Substitutions in a nanobody directed at an HK97 gp10 family phage protein

The surface covered by the nanobody was a largely helical, glutamate-rich face of an HK97 gp10 family phage protein from Bacillaceae, bordered by strands bearing hydrophobic and charged side chains.

Target sequence: MFEIKMDNFKKYEEQFLFIKENLPEELENYLLETAKSLLRLAKVRTPKQEGDLRRGWEIGELKREGDDLIISVYNKEFYARFVEYGHKVVINKKTVGYAPGFYMLTVSTKRIRRQIPRRLKKHFDKVLNSL

Starting nanobody: QVQLVESGGGVVQPGRSLRLSCAASGFLSMFPSVGWYRQAPGKQRELVARISFSGLYTNYADSVKGRFTISRDNSKNTMYLQMNSLKPEDTAVYYCAARDPSSPPGEFSHWGQGTQVTVSS

Predicted complex (target, then binder):
Amino acid sequence: MFEIKMDNFKKYEEQFLFIKENLPEELENYLLETAKSLLRLAKVRTPKQEGDLRRGWEIGELKREGDDLIISVYNKEFYARFVEYGHKVVINKKTVGYAPGFYMLTVSTKRIRRQIPRRLKKHFDKVLNSL
Amino acid sequence: QVQLVESGGGVVQPGRSLRLSCAASGFLSMFPSVGWYRQAPGKQRELVARISFSGLYTNYADSVKGRFTISRDNSKNTMYLQMNSLKPEDTAVYYCAARDPSSPPGEFSHWGQGTQVTVSS
């Protein structure tokens, strides 16, 4: 599971409410769109022979925690962590090797984190230009 | 492609309740805002209620505040309108709507076909 967090969400919410009553939900929209992008990147990096794993990517609840807004991206398949990070290969109760990880979420989150400043600016510009 | 289908409409006496449902054929989680509009004969379509993705932000028409409650269940791809203390002036075709993320704030891009609600003695 990975959480995308908007720090100081309450401050931005207050600024948006000052401008227009319905505008604060655009902060949710930004976070939701960013989570959808992460989900798409994780799907692309999922082994193609793992159909259930590819279908298992989900967006969780969007919720407040303190002054922050948080949304999660996770895989519902119990074995997702072994495919993500790698696992021991065991034959006849002996470790005989190691299967390397695919880093479906790890690599995708690094890519999304680099994009966050641009994504936030682009979303704010789009919203303000539509007023 | 998302299709929205309303259900739960009907004819009821004043003071009674109805619950409208709107089912999405696609993922309702793809829409930041969803809502209900209504149109009475000879009148313009008006917003009844809207709700944000998380449910934290809701808006109601003044005429329905305290009587109607909007909710959404993203896991079931469904939203609801609980209509209590119904009045004859609530008689209309009720439409569910969803906002595409590319749409301007406050603009809905997807619409259902509507369900009739009639409140009469």
């Amino acid at each position: 599971m990975f959480e995308i967090k908007m720090d100081n969400f309450k401050k931005y919410e207050e600024q948006f409410l000052f401008i227009k009553e319905n505008l604060p939900e655009e902060l949710e929209n930004y976070l939701l769109e960013t989570a959808k992008s992460l989900l798409r990147l994780a799907k692309v990096r999922t082994p193609k022979q793992e159909g259930d794993l590819r279908r298992g990517w989900e967006i969780g609840e969007l919720k407040r925690e303190g002054d922050d807004l948080i949304i999660s991206v996770y895989n519902k398949e119990f074995y997702a962590r072994f495919v993500e990070y790698g696992h021991k290969v065991v034959i006849n109760k002996k470790t005989v090797g190691y299967a390397p990880g695919f880093y479906m979420l790890t690599v995708s989150t690094k890519r999304i984190r680099r994009q966050i400043p641009r994504r936030l600016k682009k979303h704010f510009d789009k919203v303000l230009n539509s007023l | 492609q998302v299709q929205l289908v309303e259900s739960g409409g009907g004819v009821v006496q004043p003071g009674r309740s109805l619950r409208l449902s709107c089912a999405a054929s696609g993922f309702l989680s793809m829409f930041p805002s969803v809502g209900w509009y209504r149109q009475a004969p000879g009148k313009q379509r008006e917003l009844v209620a809207r709700i944000s993705f998380s449910g934290l932000y809701t808006n109601y028409a003044d005429s329905v505040k305290g009587r109607f409650t909007i909710s959404r269940d993203n896991s079931k791809n469904t939203m609801y309108l609980q209509m209590n203390s119904l009045k004859p002036e609530d008689t209309a075709v009720y439409y569910c709507a969803a906002r595409d993320p590319s749409s301007p704030p406050g603009e809905f891009s997807h619409w259902g076909q509507g369900t009739q609600v009639t409140v009469s003695s």

Residues were numbered sequentially along each chain, without an antibody numbering scheme. At the outset, target E25 was met by binder S33, R50 and R99, one from each complementarity-determining region (CDR), while target E28 was surrounded by CDR2. All structures were predicted, and every judgement of binding was computed from them rather than measured. Each trial was made on, and compared with, the best design so far, termed the parent.

1. P105M replaced a CDR3 proline that rested against target E26. Predicted binding strength was lower than for the parent, which was kept. The variant could not be placed reliably on the target, so its contacts offered no explanation.

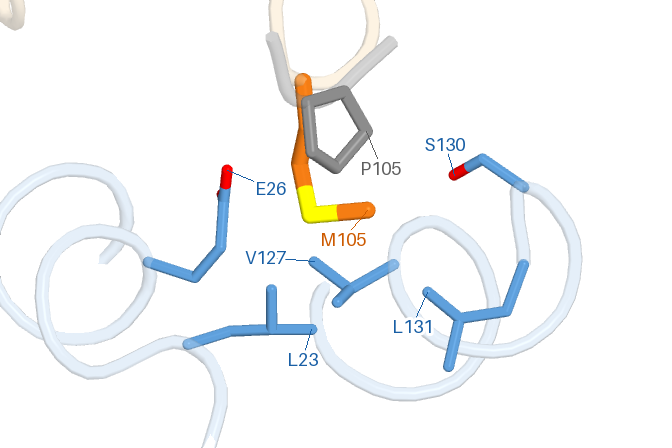
P105M near target E26, V127 and S130, with the old side chain in gray, the new one in orange and target residues in blue. The close-ups each come from a single predicted structure, whose polar contacts are dashed; the text counts only contacts that most of the models share.

2. S54N and Y57E were combined in CDR2. S54 had hydrogen-bonded to target E28 and touched L62, while Y57 had hydrogen-bonded to target E13 and lain across P24, E25 and E28. Together, the substitutions were predicted to impair binding severely and were discarded. No dependable pose emerged. A carboxylate among glutamates may have been repelled, although neither change was isolated.

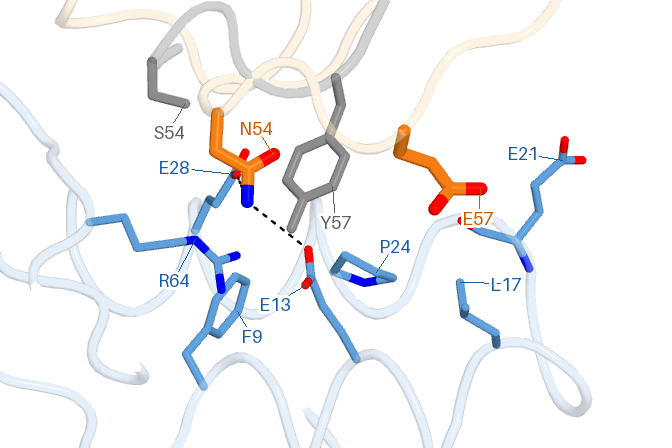
S54N and Y57E, with target E13, P24, E28 and R64.

3. Y57D removed the same tyrosine, and R99N removed a CDR3 arginine salt-bridged to target E25 and E26. The variant was predicted to bind far worse, and the parent stood. Its placement was uncertain, but both changes made the binder more negative, which plausibly suited this acidic face poorly.

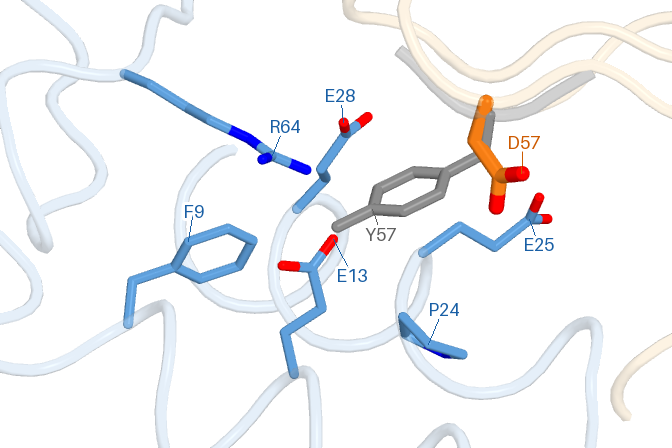
Y57D, with the variant laid onto the parent's pose, beside target E13, P24, E25 and E28.

4. S33R and Y57R put arginines in place of the tyrosine and of a CDR1 serine hydrogen-bonded to target E25. Modelled engagement faded sharply, and neither was kept. No trustworthy complex was obtained. Complementary charge was apparently insufficient, perhaps because long arginines could not reproduce the fit of a small serine or a flat ring.

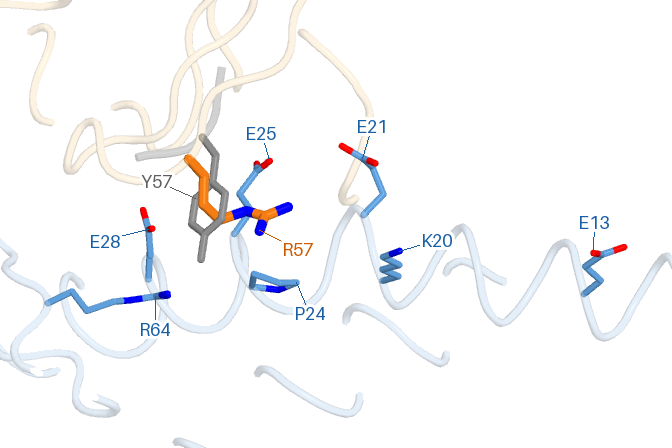
Y57R, with target E13, E21, E25 and E28.

5. P32G removed a CDR1 proline that lay against target N29. With this substitution, binding was expected to strengthen greatly, and the variant became the parent. Glycine only grazed target N29 and L32, but contacts appeared elsewhere: binder F53 reached target I71, binder D100 formed a salt bridge with target K36, and binder P101 met target N29. Removing the rigid ring may have let the surrounding loops settle closer.

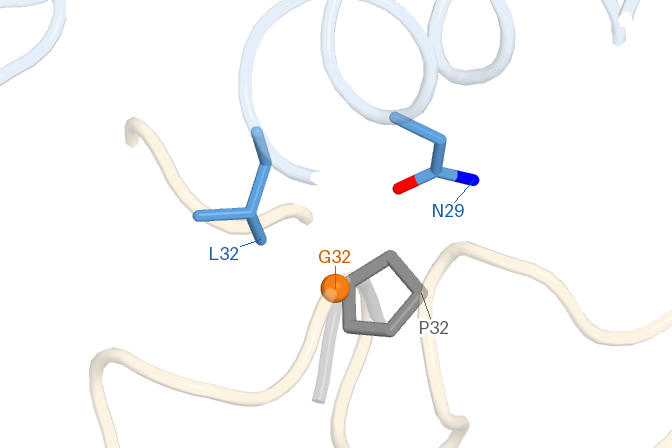
P32G, with target N29 and L32.

6. P104Y altered a CDR3 proline that only brushed target K126. Predicted affinity was neither appreciably raised nor lowered, and proline was retained. The tyrosine leaned on that lysine, a contact that seemingly added little by itself.

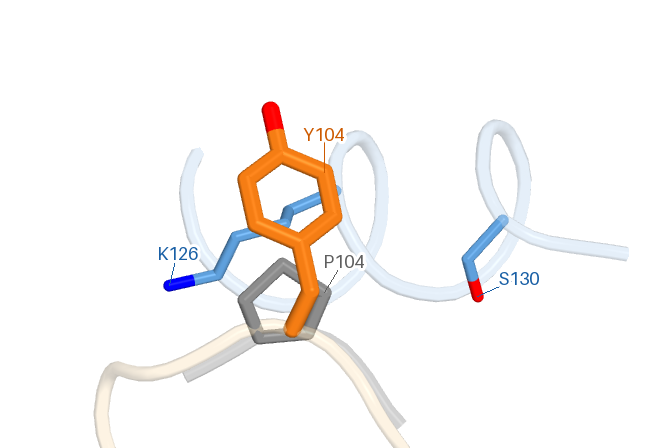
P104Y, with target K126 and S130.

7. D100G removed the CDR3 aspartate paired with target K36. Computed binding strength fell below that of the parent, which was kept. Glycine made no lasting contact, and the binder also lost M30's packing against target K36, F53's against target I71, and R99's salt bridge to target E25. The aspartate had probably helped to seat the wider interface.

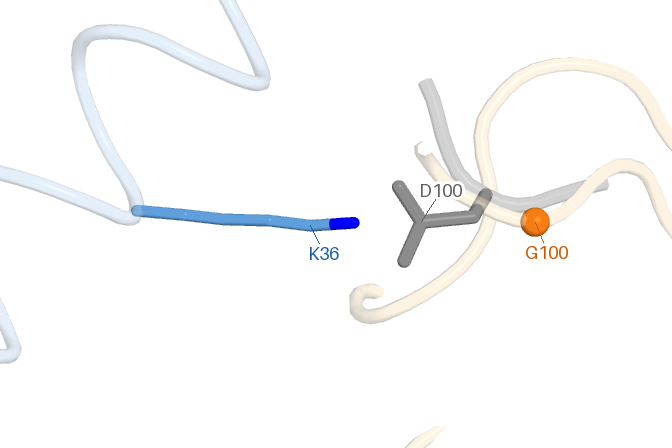
D100G, with target K36.

8. S54L replaced the CDR2 serine that held target E28 through backbone and side-chain hydrogen bonds and touched L62. Introduced alone, it greatly impaired predicted binding and was dropped. No reliable pose was found. Leucine lacks a hydroxyl and was probably too bulky for a loop wrapped around a carboxylate.

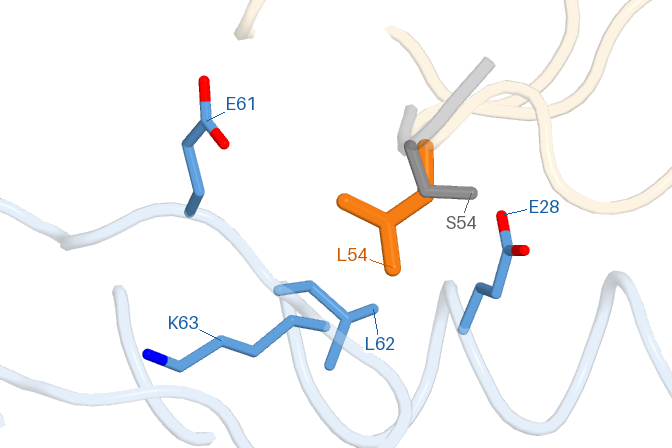
S54L, with target E28 and L62.

9. S52N changed another serine hydrogen-bonded to target E28, while Y57K replaced the tyrosine spanning target E13, P24, E25 and E28. The variant bound far worse in the prediction and was set aside. N52 kept its hydrogen bond, but K57 merely skimmed target E21. Binder S54 lost its backbone bond to target E28, and binder P105 its contact with target S130. The missing ring was a plausible cause, though asparagine may also have disturbed the loop.

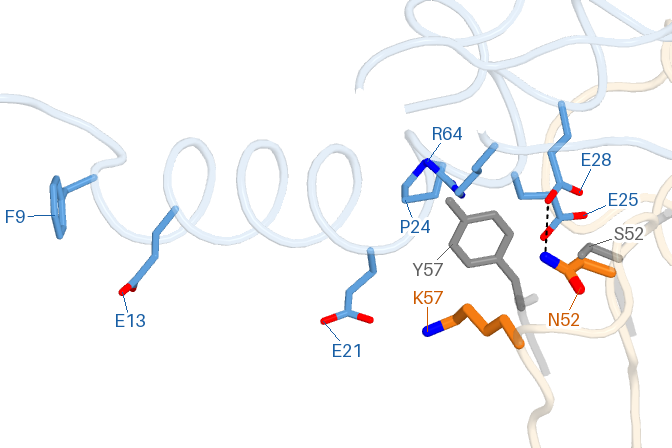
S52N and Y57K, with target E13, E21, E25 and E28.

10. L56F exchanged a CDR2 leucine that scarcely reached target E28 and R64. Modelled engagement intensified, and the substitution was carried forward. Phenylalanine packed against target R64, probably because a flat aromatic face suits the planar end of arginine better than a branched side chain does.

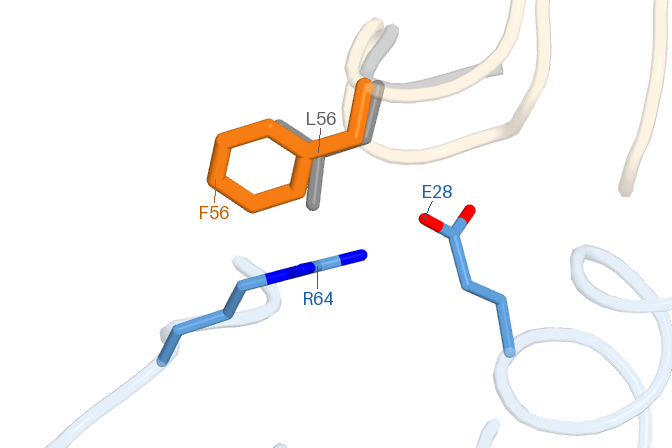
L56F, with target E28 and R64.

11. P104Y was applied to the new parent, in which the proline had no consistent target contact. Binding was expected to persist essentially unchanged, and the parent was kept. Tyrosine again met only target K126, which appeared insufficient to matter.

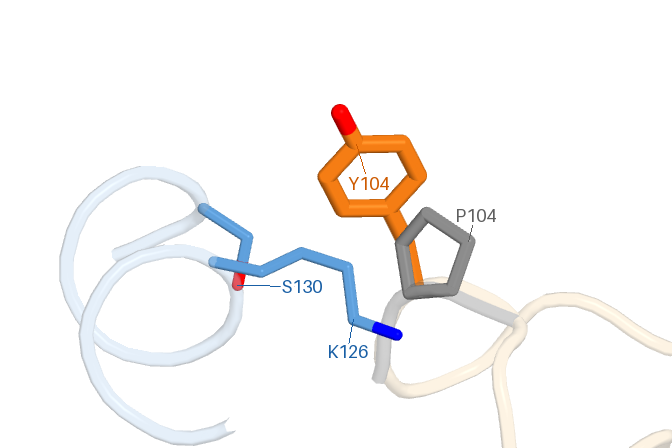
P104Y, beside target K126 and S130.

12. Y57W and N59F enlarged two CDR2 residues. Y57 had hydrogen-bonded to target E13 and R64 while covering P24, E25 and E28, and N59 had hydrogen-bonded to target N22. Predicted affinity was greatly lowered, and the pair was rejected. Tryptophan preserved the packing and the bond to target E13, but not that to R64. F59 found no stable partner, and binder P105 left target E26. Either lost hydrogen bond, or the added bulk, could have been responsible.

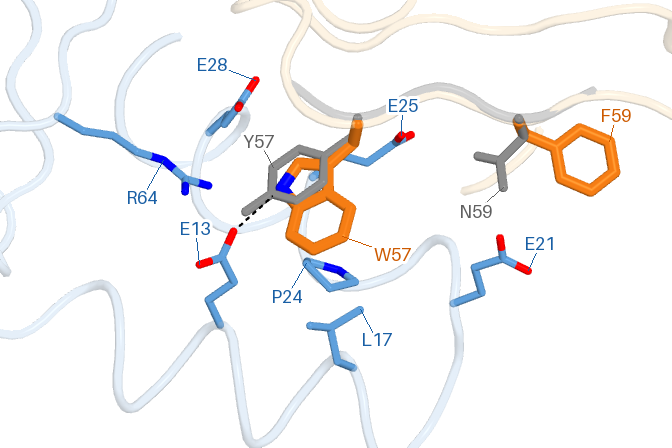
Y57W and N59F, with target E13, P24, E25, E28 and R64.

13. R50H replaced a CDR2 arginine that formed a salt bridge with target E25 and a hydrogen bond with target N22. Predicted binding strength seemed level with that of the parent, which remained in place. Histidine hydrogen-bonded to target E25, while binder N59 lost its bond to target N22. A polar partner for the glutamate apparently sufficed here, and the bonds to N22 seemed dispensable.

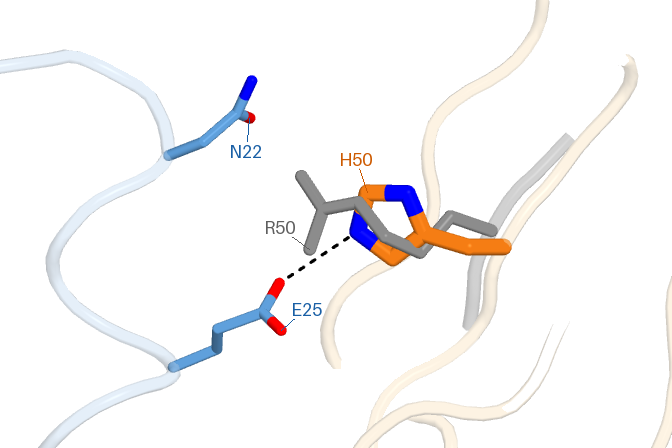
R50H, with target N22 and E25.

14. S52K put lysine in place of a serine hydrogen-bonded to target E28. This was predicted to impair binding severely and was not retained. The complex could not be modelled with confidence. Despite its complementary charge, lysine was probably too long for the space.

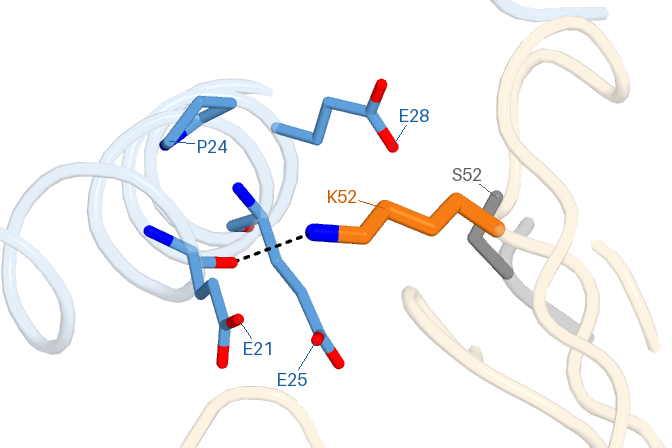
S52K, with target E21, P24, E25 and E28.

15. S33Y replaced the serine bonded to target E25, and P105W the proline now lying against target E26, V127 and S130. The variant was predicted to bind far worse and was abandoned. It had no well-defined placement. Either large ring might have crowded the interface, but their effects could not be separated.

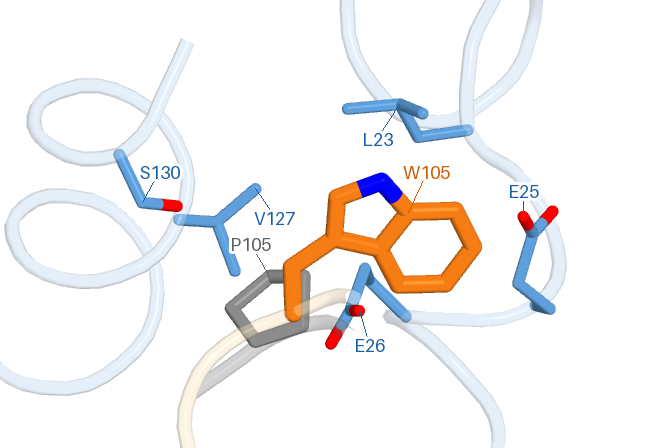
P105W, with target E26, V127 and S130.

16. P104Y and P105N replaced adjacent CDR3 prolines, the first without a steady partner and the second touching target E26, V127 and S130. Predicted engagement grew stronger, and the variant became the parent. N105 only grazed target S130, but Y104 now packed against target H123, K126 and V127, hydrogen-bonded to E33 and made a backbone hydrogen bond with S130. Since P104Y alone had been neutral, replacing the neighbouring proline probably freed the loop to seat the tyrosine.

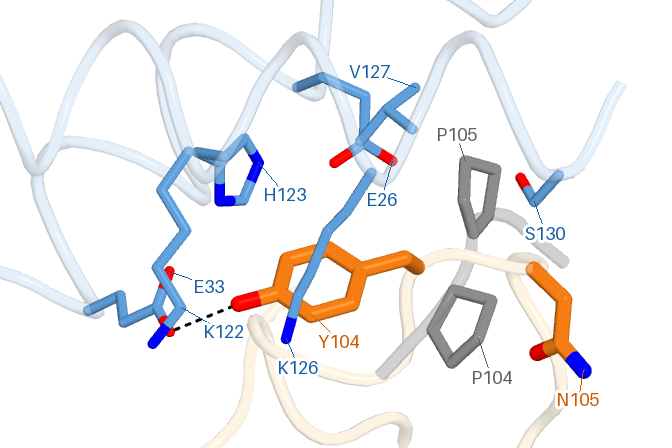
P104Y and P105N, with target E33, H123, K126, V127 and S130.

17. F56L restored leucine where phenylalanine had lain against target R64, and F108Y added a hydroxyl to a CDR3 residue lacking persistent target contact. Binding was expected to weaken greatly, so the parent was kept. L56 still touched target R64, and Y108 remained unengaged. Binder S52 gained packing against target E25, whereas binder R99 lost its salt bridge to that glutamate. The direction agreed with trial 10, but the contacts did not clearly explain the size of the loss, and F108Y may have contributed.

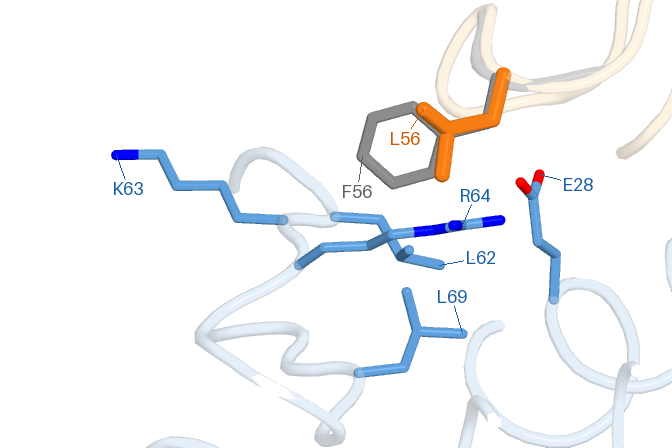
F56L, with target E28, L62 and R64.

18. Y104L replaced the tyrosine that bridged target E33, H123, K126, V127 and S130. Relative to the parent, computed affinity was lowered, and tyrosine was retained. Leucine touched only target K126, suggesting that the broader contact needed the ring's reach and perhaps its hydroxyl.

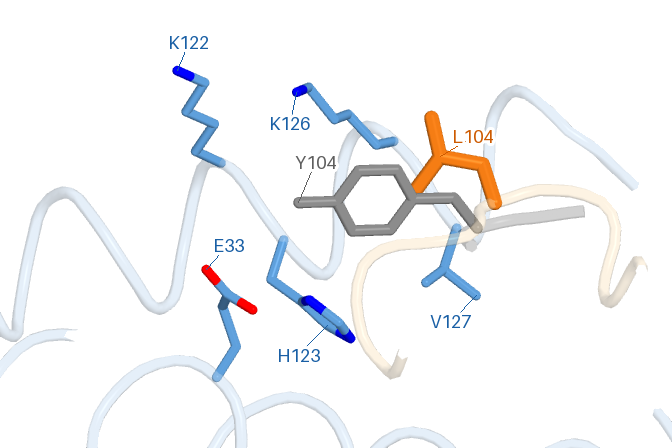
Y104L, with target E33, H123, K126 and V127.

The best design overall came from trial 16 and carried P32G, L56F, P104Y and P105N. It was predicted to bind far better than the starting nanobody, although its interface was modelled with only moderate confidence.

Final nanobody: QVQLVESGGGVVQPGRSLRLSCAASGFLSMFGSVGWYRQAPGKQRELVARISFSGFYTNYADSVKGRFTISRDNSKNTMYLQMNSLKPEDTAVYYCAARDPSSYNGEFSHWGQGTQVTVSS

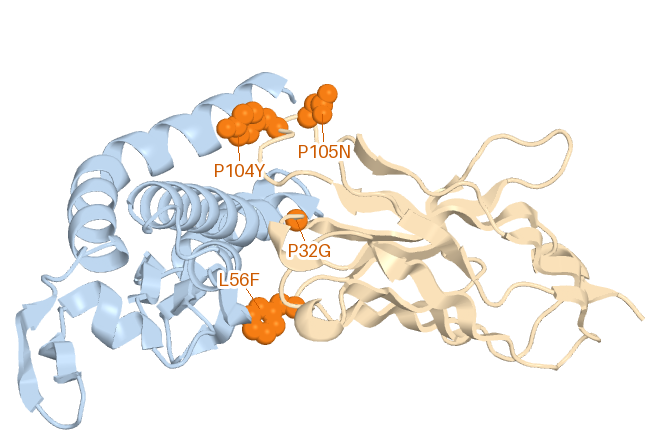
The final complex, with the target in pale blue, the binder in pale orange and side chains that differ from the start as orange spheres.

Taken together, the predictions favoured a close polar fit around target E25 and E28. On the binder, this meant small serines at 33, 52 and 54, arginine at 99, either arginine or histidine at 50, and tyrosine at 57, although positions 33, 57 and 99 were only ever changed alongside others. Around this centre, the preferred models placed binder F53, which was never varied, against target L32, L62 and I71, a phenylalanine at 56 against target R64, and an aspartate at 100 opposite target K36. They also favoured glycine at binder position 32, and tyrosine at 104 when asparagine followed it. They disfavoured long or bulky replacements for the serines, methionine at 105, and every variant with a charged residue at 57. On this acidic surface, added positive charge appeared to be no substitute for shape and well-placed hydrogen bonds.